Target, DUF4242 domain-containing protein (bacterial): MPRYLIERTFPDGLNLPMNDIGATALGGIIMRNAEKGVTWVQSFVSPDKSKSFCIYDSPSPEAIRSTAQKNSLPVDKITEVRVLDPYFYR

Starting nanobody, numbered sequentially from its first residue: QVQLQESGGGLVQAGGSLRLSCAASAAISGAEVTGWYRQAPGKERAAAAAAYGPNYTWAADSVKGRFTISRDNAKNTVYLQMNSLKPEDTAVYYCAAFDISSPRGDYWGQGTQVTVSS

Here is the predicted structure of the unmutated complex.
């Protein structure tokens, strides 16, 4: 399964609190992504919450754009990537 | 500017049912979570049930199987169906809506009282 890096900009800031509301949003996003074979791996969020860098496994960039549209999430750029992990080399 | 208004609260006997409604003054944009919080006397406000969009829902363990949240987007209305009510469900119930893309999209209603007598 190809892996992608998705860059997103949130002009007003990402609002994903560490509580049941945030968990509900995340669960719903995961469910909608799964309908297109898109699996969330990990995300990184800037300290001011204005940008996110999400790692997804997906059959295509088109599937990622389709699920982002359904989730009303912005997509600035999608880049196919591969893993380099220091543990693999030591 | 979205305003939320709850209705449907009142006095009910234990084992009974109520349906709360929350009307929004406009459609809530973006990826949104809608939910019902409750605050019992002397307790902190806590989430009872929530929904992400039309299809994904959650309920707290204390109400799971008894409370069902639903949403009618055409009417900009969120519902809480409360069945098998217990005296411990007595609280002020608040409707809320949150947009995960913007903290400026957080809205709260004024609350509606639910009282469950034994």
């Amino acid at each position: 399964m190809p892996r992608y890096l998705i860059e997103r900009t949130f002009p007003d800031g990402l609002n994903l609190p560490m509580n049941d509301i945030g968990a509900t949003a995340l669960g719903g996003i995961i469910m909608r992504n799964a309908e297109k074979g898109v699996t969330w791996v990990q995300s990184f969020v800037s300290p001011d919450k204005s940008k996110s860098f999400c790692i997804y496994d997906s059959p295509s960039p088109e599937a990622i754009r389709s699920t982002a549209q359904k989730n009303s999430l912005p997509v600035d750029k999608i880049t196919e990537v591969r893993v380099l992990d220091p543990y693999f080399y030591r | 500017q979205v305003q939320l208004q709850e209705s449907g609260g009142g006095l009910v006997q234990a084992g009974g049912s109520l349906r709360l409604s929350c009307a929004a003054s406009a459609a809530i944009s973006g990826a949104e979570v809608t939910g019902w919080y409750r605050q019992a006397p002397g307790k902190e406000r806590a989430a009872a049930a929530a929904a992400y969009g039309p299809n994904y829902t959650w309920a707290a363990d204390s109400v799971k199987g008894r409370f069902t949240i639903s949403r009618d987007n055409a009417k900009n209305t969120v519902y809480l169906q409360m069945n098998s009510l217990k005296p411990e469900d007595t609280a002020v119930y608040y409707c809320a809506a949150f947009d995960i893309s913007s903290p400026r999209g957080d809205y709260w209603g004024q609350g509606t009282q639910v009282t469950v007598s034994s």

All structures and binding effects reported here were computed, not measured, and could be wrong.

## Variant 1: Y52T

The Y52T mutation, in CDR2, was disfavored by the calculation, and the starting design stayed the reference. Y52 packed on the target's T24, A25, G28, I29 and R32, and its side chain hydrogen-bonded to both the side chain and the backbone of the target's N71. No reliable pose was obtained for T52, so its own contacts cannot be read. Threonine is much smaller and not aromatic, and probably could not replace so broad a contact.

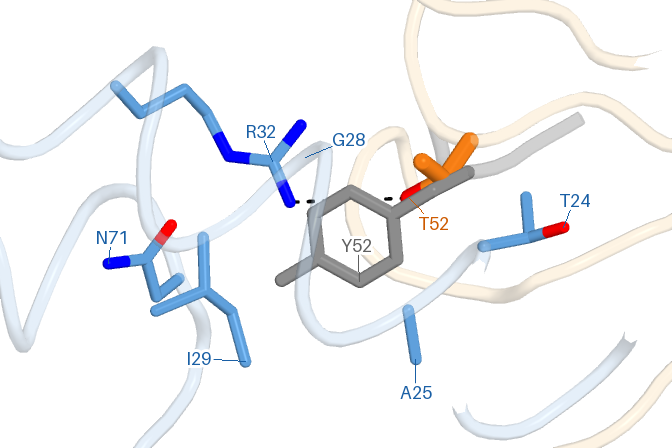
Y52T, with the old side chain in gray, the new one in orange and the target's T24, A25, G28, I29, R32 and N71 in blue. Each close-up shows one of several predicted models, with close polar atoms joined by dashes; the text goes by what most predictions agree on, which may be fewer bonds.

## Variant 2: D99N

With the CDR3 mutation D99N, the modelled interface improved, and N99 was carried into the reference. The direct contact was the same before and after: a hydrogen bond from the binder's backbone at 99 to the target's N15. Nearby, the binder's I100 gained packing on the target's L73, and S102 gained a hydrogen bond to the target's D12. The mutation removed a negative charge from a loop that lies near the acidic D12, which may have helped.

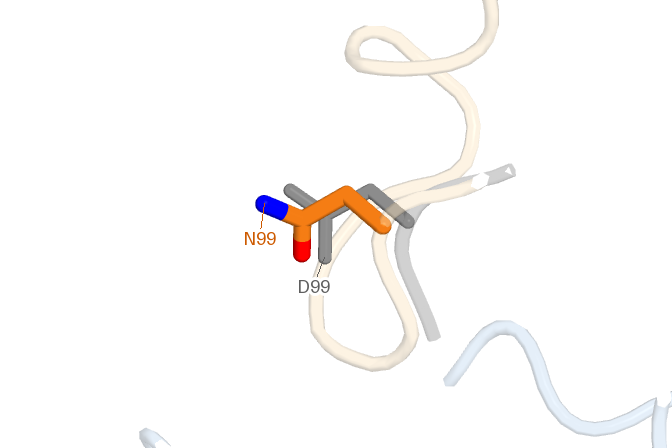
D99N, where no target residue lies close enough to the side chain to be drawn.

## Variant 3: G30K and A51N

The variant combined G30K in CDR1 with A51N in CDR2. It was far less likely to bind, by the model, and neither mutation was kept. G30 had made a backbone hydrogen bond to the target's R32, while A51 only grazed the target's T24. Neither new residue was placed with confidence. Lysine brings a positive charge close to the positively charged R32, a plausible source of repulsion, but the two mutations were not tested apart.

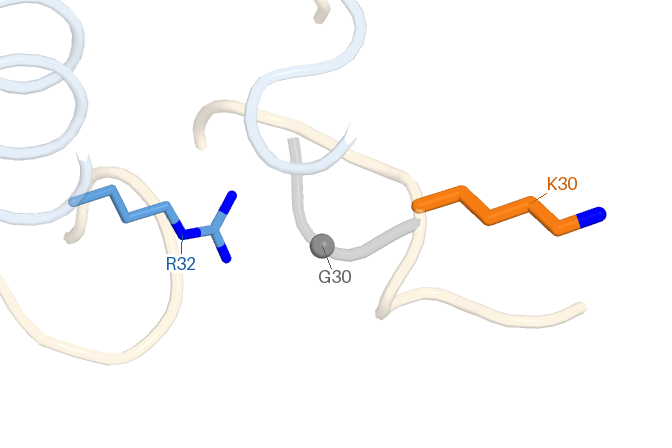
G30K laid onto the pose of the earlier design, near the target's R32.

## Variant 4: S102G and P103V

Two neighboring CDR3 residues were changed together, S102G and P103V. Computed binding went down sharply, and the reference was unchanged. S102 had hydrogen-bonded to the target's D12 and packed on it; P103 had packed on the target's D12 and N15. The model gave no dependable position for either replacement. Glycine has no side chain with which to keep the serine's hydrogen bond, which may have contributed, but the share of each mutation is unknown.

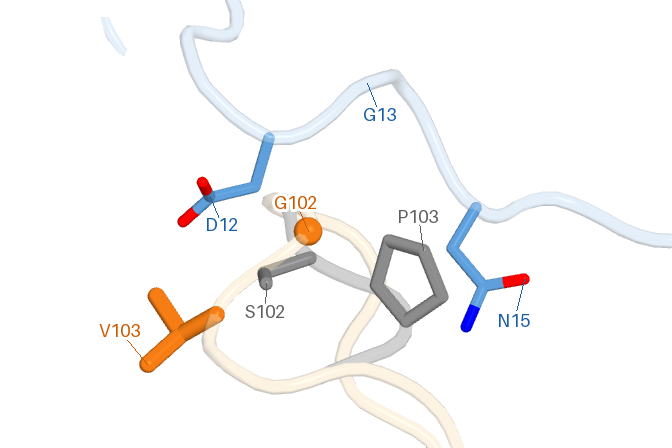
S102G and P103V, beside the target's D12, G13 and N15.

## Variant 5: P103K

The P103K mutation in CDR3 left computed binding about level, and P103 stayed in the reference. The proline's packing on the target's D12 and N15 gave way to backbone hydrogen bonds with the target's D12 and G13, plus packing on G13 and K49. Elsewhere, the binder's V33 lost its packing on the target's I21, and S102 lost its contacts with D12. These gains and losses may have roughly offset each other.

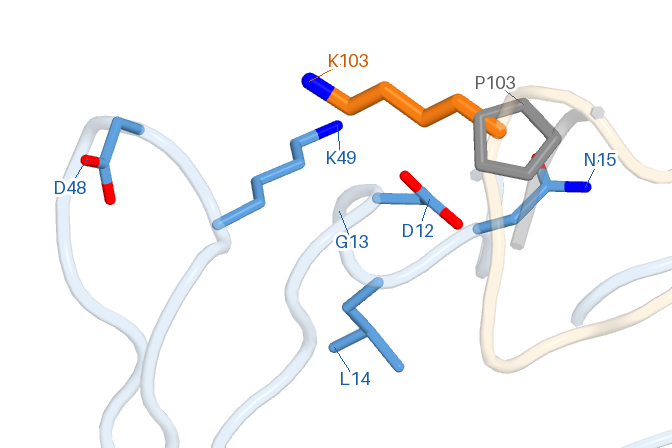
P103K, with the target's D12, G13, L14, N15, D48 and K49.

## Variant 6: S102D

The CDR3 mutation S102D was strongly disfavored by the calculation and was dropped. In the reference, S102 hydrogen-bonded to the target's D12 and packed against it. The model did not settle on a trustworthy pose for D102. An aspartate here would set a negative charge near the negative charge of D12, and repulsion between the two is the likely reason.

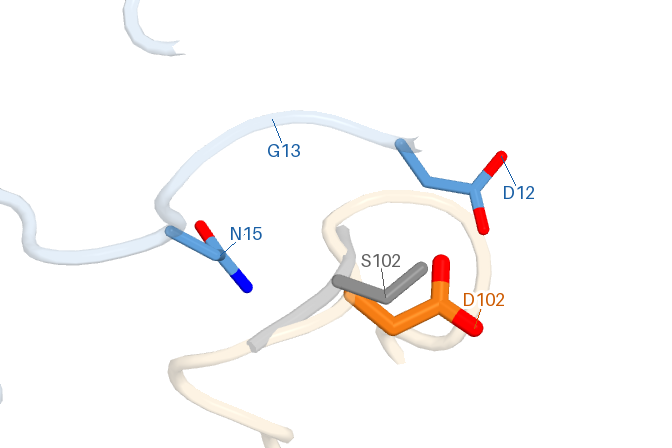
S102D, facing the target's D12, G13 and N15.

## Variant 7: V33L

The V33L mutation in CDR1 made the design more likely to bind, by the model, and L33 joined the reference. V33 had packed on the target's I21 and A25; the leucine kept both contacts and added T24. The binder's E32 also formed a salt bridge with the target's R32, A47 packed on I21, and R104 packed on D12. The longer hydrophobic side chain probably covered this patch of the target's helix more fully.

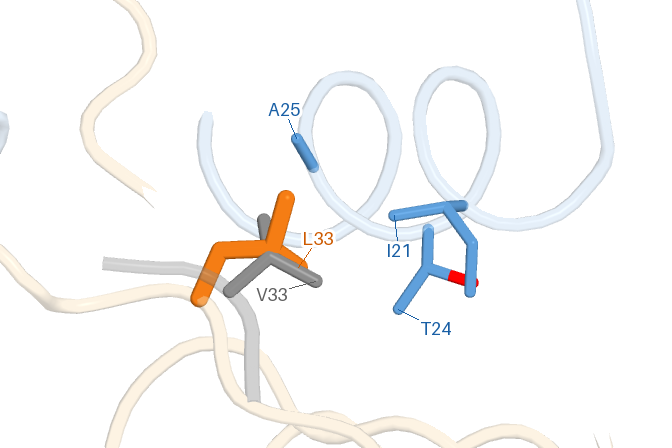
V33L, against the target's I21, T24 and A25.

## Variant 8: F98Y

The CDR3 mutation F98Y made no real difference to computed binding, so F98 remained in the reference. The phenylalanine packed on the target's I21; the tyrosine kept that contact and added P17. The binder's Y37 gained a hydrogen bond to the target's N19, L33 moved from T24 to P17, and A50 gained I21, while R104 lost its packing on D12. Both side chains are large and aromatic, which may explain the similar result.

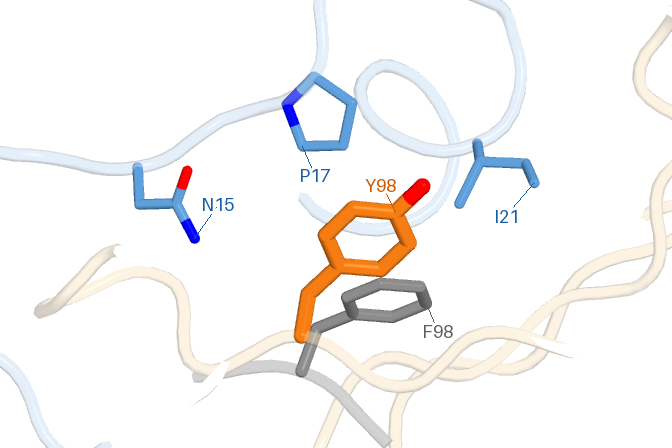
F98Y, with the target's N15, P17 and I21.

## Variant 9: D106L

The D106L mutation, late in CDR3, caused a large fall in computed binding and was not kept. D106 had hydrogen-bonded to the target's N15. No firm pose emerged for L106. Leucine's side chain cannot hydrogen-bond, so a polar contact with N15 was presumably given up with nothing suitable in exchange.

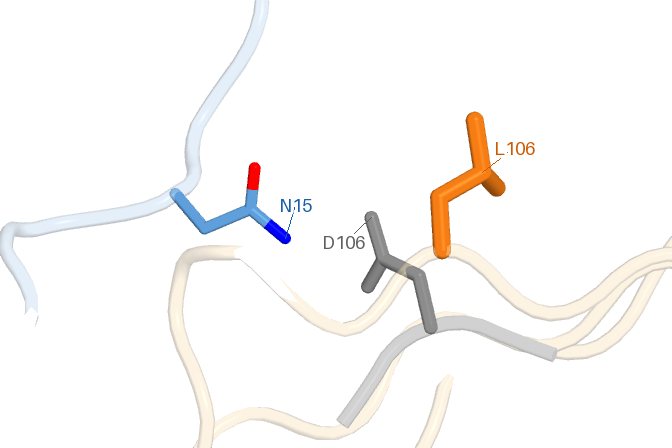
D106L laid onto the pose of the earlier design, near the target's N15.

## Variant 10: G53A

The modelled interface neither improved nor deteriorated with G53A in CDR2, and G53 was retained. Glycine and alanine alike touched only the edge of the target's R32. The added methyl group is small and brought no new contact, in keeping with the flat result.

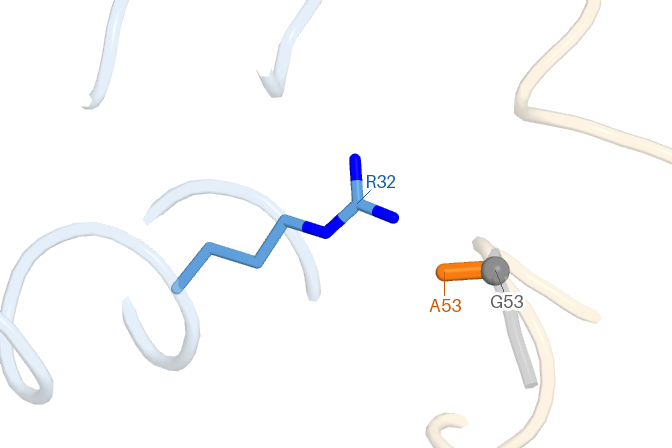
G53A, near the target's R32.

## Variant 11: Y56E

The Y56E mutation in CDR2 was heavily disfavored by the calculation, and Y56 stayed. The tyrosine packed on the target's T24, G27, G28 and M31. E56 could not be placed with any certainty. A charged, non-aromatic side chain is a poor substitute for a broad ring on a largely uncharged surface, which probably accounts for the loss.

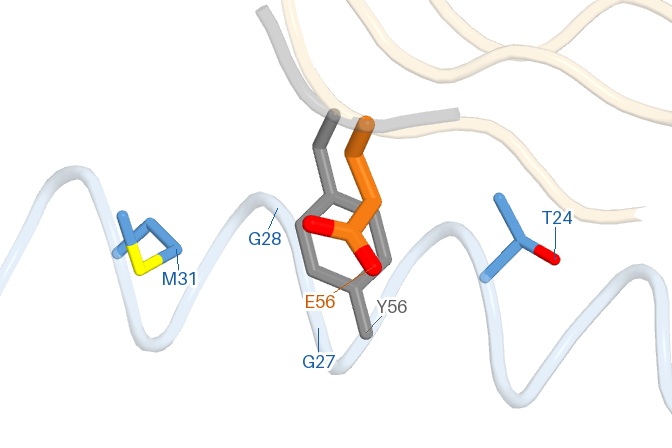
Y56E, over the target's T24, G27, G28 and M31.

## Variant 12: F98I

The F98I mutation in CDR3 came out on a par with the reference, which kept its phenylalanine. F98 packed on the target's I21, whereas I98 packed on P17 instead. Isoleucine is also hydrophobic, so one greasy contact seems to have replaced another.

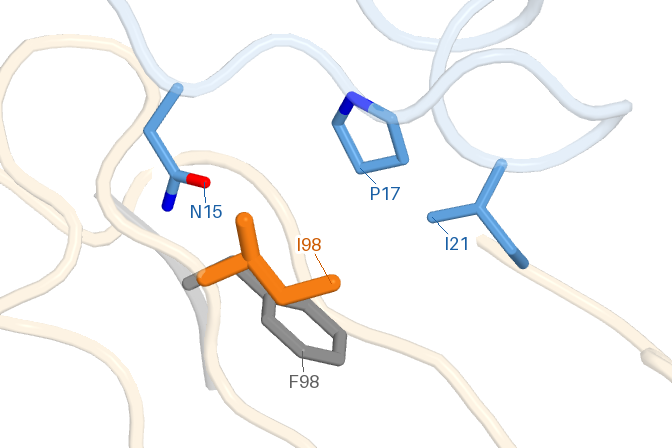
F98I, with the target's N15, P17 and I21.

## Variant 13: N99H

The N99H mutation in CDR3 made the design far less likely to bind, by the model, and N99 was kept. The binder's backbone at N99 hydrogen-bonded to the target's N15, and no confident placement was found for H99. Because the asparagine side chain itself touched nothing on the target, the contacts do not explain so large a drop.

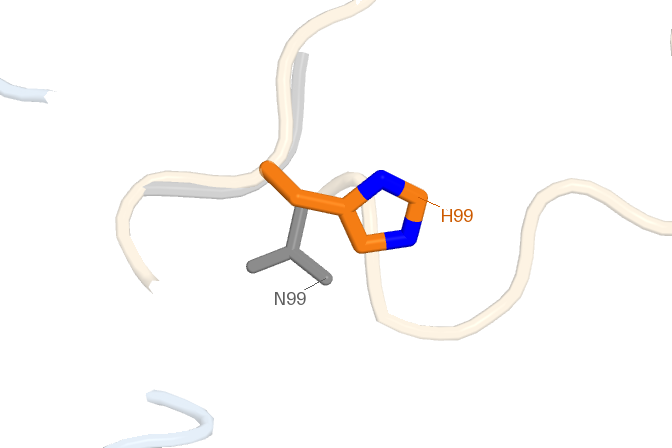
N99H, where no target residue lies close enough to the side chain to be drawn.

## Variant 14: F98Y and P103A

This variant paired F98Y with P103A, both in CDR3. The modelled interface improved, and both mutations entered the reference. Y98 packed on the target's P17 and I21, and the binder's Y37 hydrogen-bonded to N19, as when F98Y was tried alone. A103 kept packing on N15 and formed backbone hydrogen bonds with D12 and G13, while S102 lost its packing on D12. F98Y alone had changed little, so the gain may have come from P103A or from the pairing; this variant cannot tell them apart.

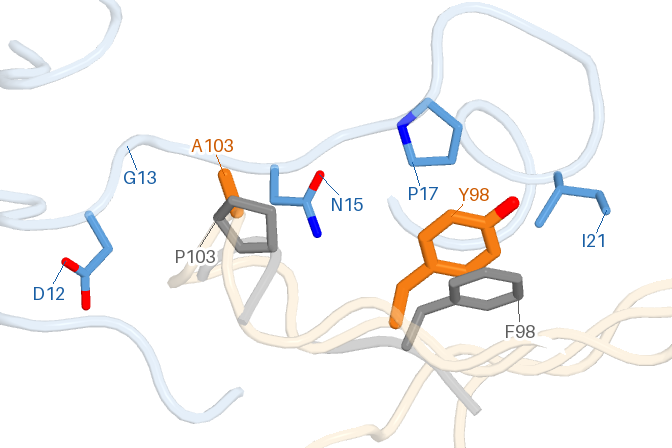
F98Y and P103A, with the target's D12, G13, N15, P17 and I21.

## Variant 15: D106T

Computed binding went up with D106T in CDR3, and T106 was carried forward. Aspartate and threonine both hydrogen-bonded to the target's N15, so the listed contact did not change. Threonine keeps a polar group at this position without the negative charge, which may be the advantage.

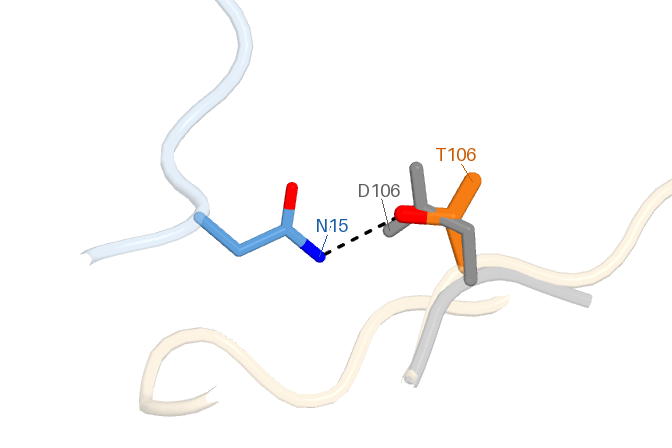
D106T, beside the target's N15.

## Variant 16: A50T

The A50T mutation in CDR2 was strongly disfavored by the calculation, and A50 stayed in the reference. The threonine still packed on the target's I21 and T24 and even added a hydrogen bond to T24. Around it, however, the binder's L33 lost its packing on P17, Y37 its hydrogen bond to N19, and A47 its packing on I21. The larger side chain may have disturbed these neighbors.

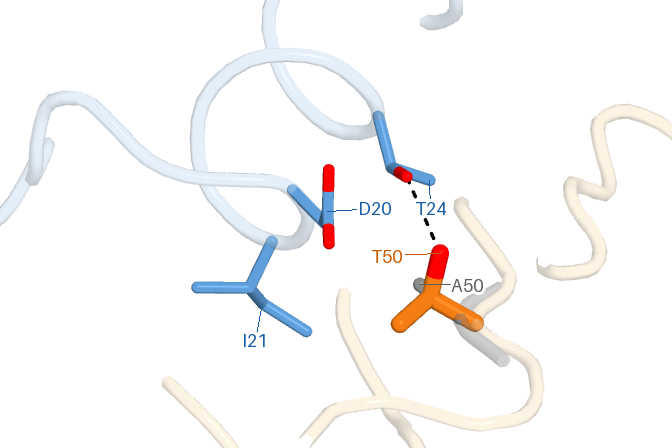
A50T, against the target's D20, I21 and T24.

## Variant 17: S102N

The CDR3 mutation S102N was neutral in the calculation, and S102 was retained. The backbone hydrogen bond to the target's N15 persisted, but the side chain's hydrogen bond to D12 was replaced by packing on it. The binder's Y52 gained a hydrogen bond to the target's R32. Asparagine is polar but uncharged, like serine, which fits its being tolerated.

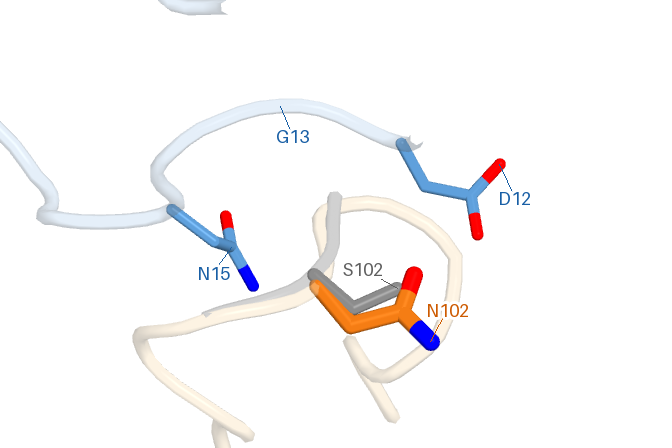
S102N, with the target's D12, G13 and N15.

## Variant 18: A103P

The A103P mutation, which put proline back in CDR3, was less likely to bind, by the model, and A103 remained. The alanine's backbone hydrogen bonds with the target's D12 and G13 disappeared, although P103 packed on D12, G13 and N15. Proline's backbone is less able to hydrogen-bond, the probable cause here.

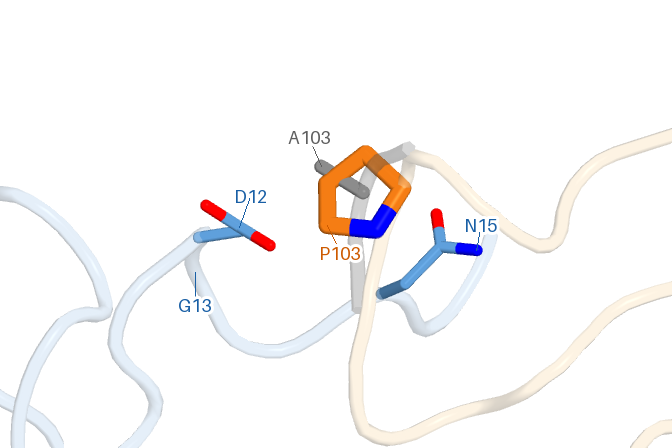
A103P, near the target's D12, G13 and N15.

## Variant 19: T57V

The T57V mutation in CDR2 had no appreciable effect on computed binding, and T57 was kept. The threonine only brushed the target's T24, and the valine held no steady contact with the target. With so little at stake in either case, a level result is unsurprising.

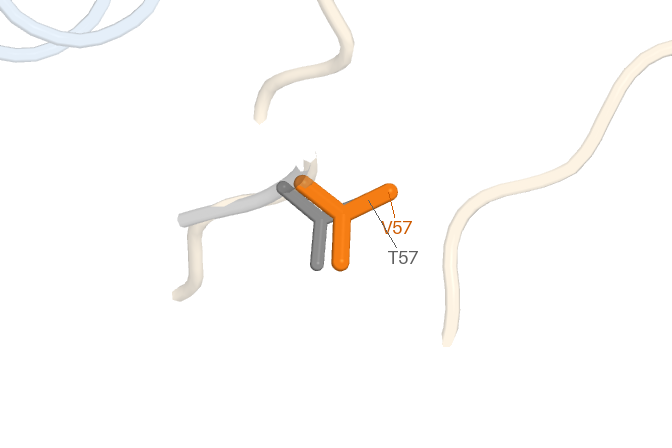
T57V, where no target residue lies close enough to the side chain to be drawn.

## The best design

The overall best was the design reached with D106T, carrying V33L, F98Y, D99N, P103A and D106T. Its computed binding was far better than that of the starting nanobody.

Best design: QVQLQESGGGLVQAGGSLRLSCAASAAISGAELTGWYRQAPGKERAAAAAAYGPNYTWAADSVKGRFTISRDNAKNTVYLQMNSLKPEDTAVYYCAAYNISSARGTYWGQGTQVTVSS

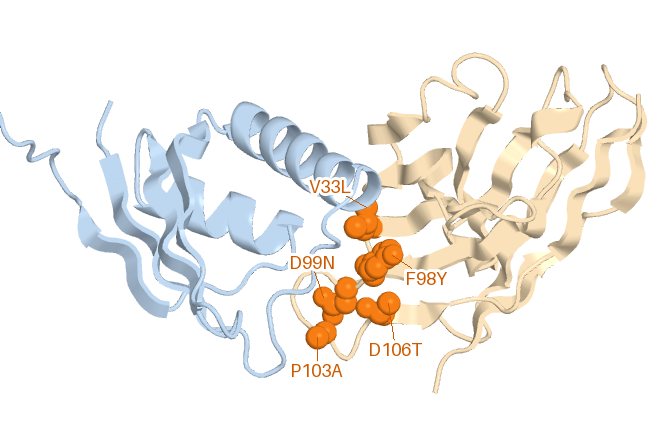
The whole complex, with the target in pale blue, the binder in pale orange and the side chains that differ from the start as orange spheres.

## What this target favors in a binder

The predictions favor hydrophobic and aromatic side chains over the target's helices, with a polar, uncharged loop beside them. In CDR2, large aromatics suit positions 52 and 56: Y52 spans T24 to R32 and reaches N71, while Y56 covers T24, G27, G28 and M31. Threonine at 52 and glutamate at 56 both fared worse. Position 50 favors a small alanine over threonine. At 33, leucine was preferred to valine against I21 and its neighbors. Position 98 needs a hydrophobic contact with I21 or P17, but phenylalanine, tyrosine and isoleucine served about equally well.

In CDR3, the target's D12 and N15 call for hydrogen-bonding partners. Serine or asparagine is suitable at 102, and aspartate is best avoided there. Threonine was preferred to aspartate at 106, and leucine was poor. Asparagine was the best residue tried at 99, although the contacts do not show why histidine failed so badly. At 103, alanine was favored over proline once Y98 was present; lysine merely matched proline in an earlier background, so backbone hydrogen bonds there do not guarantee a gain.

Positions 53 and 57 matter little for the changes tried. Lysine at 30, close to the target's R32, looks risky, but it was tested only together with A51N, and S102G only with P103V, so those lessons remain tentative.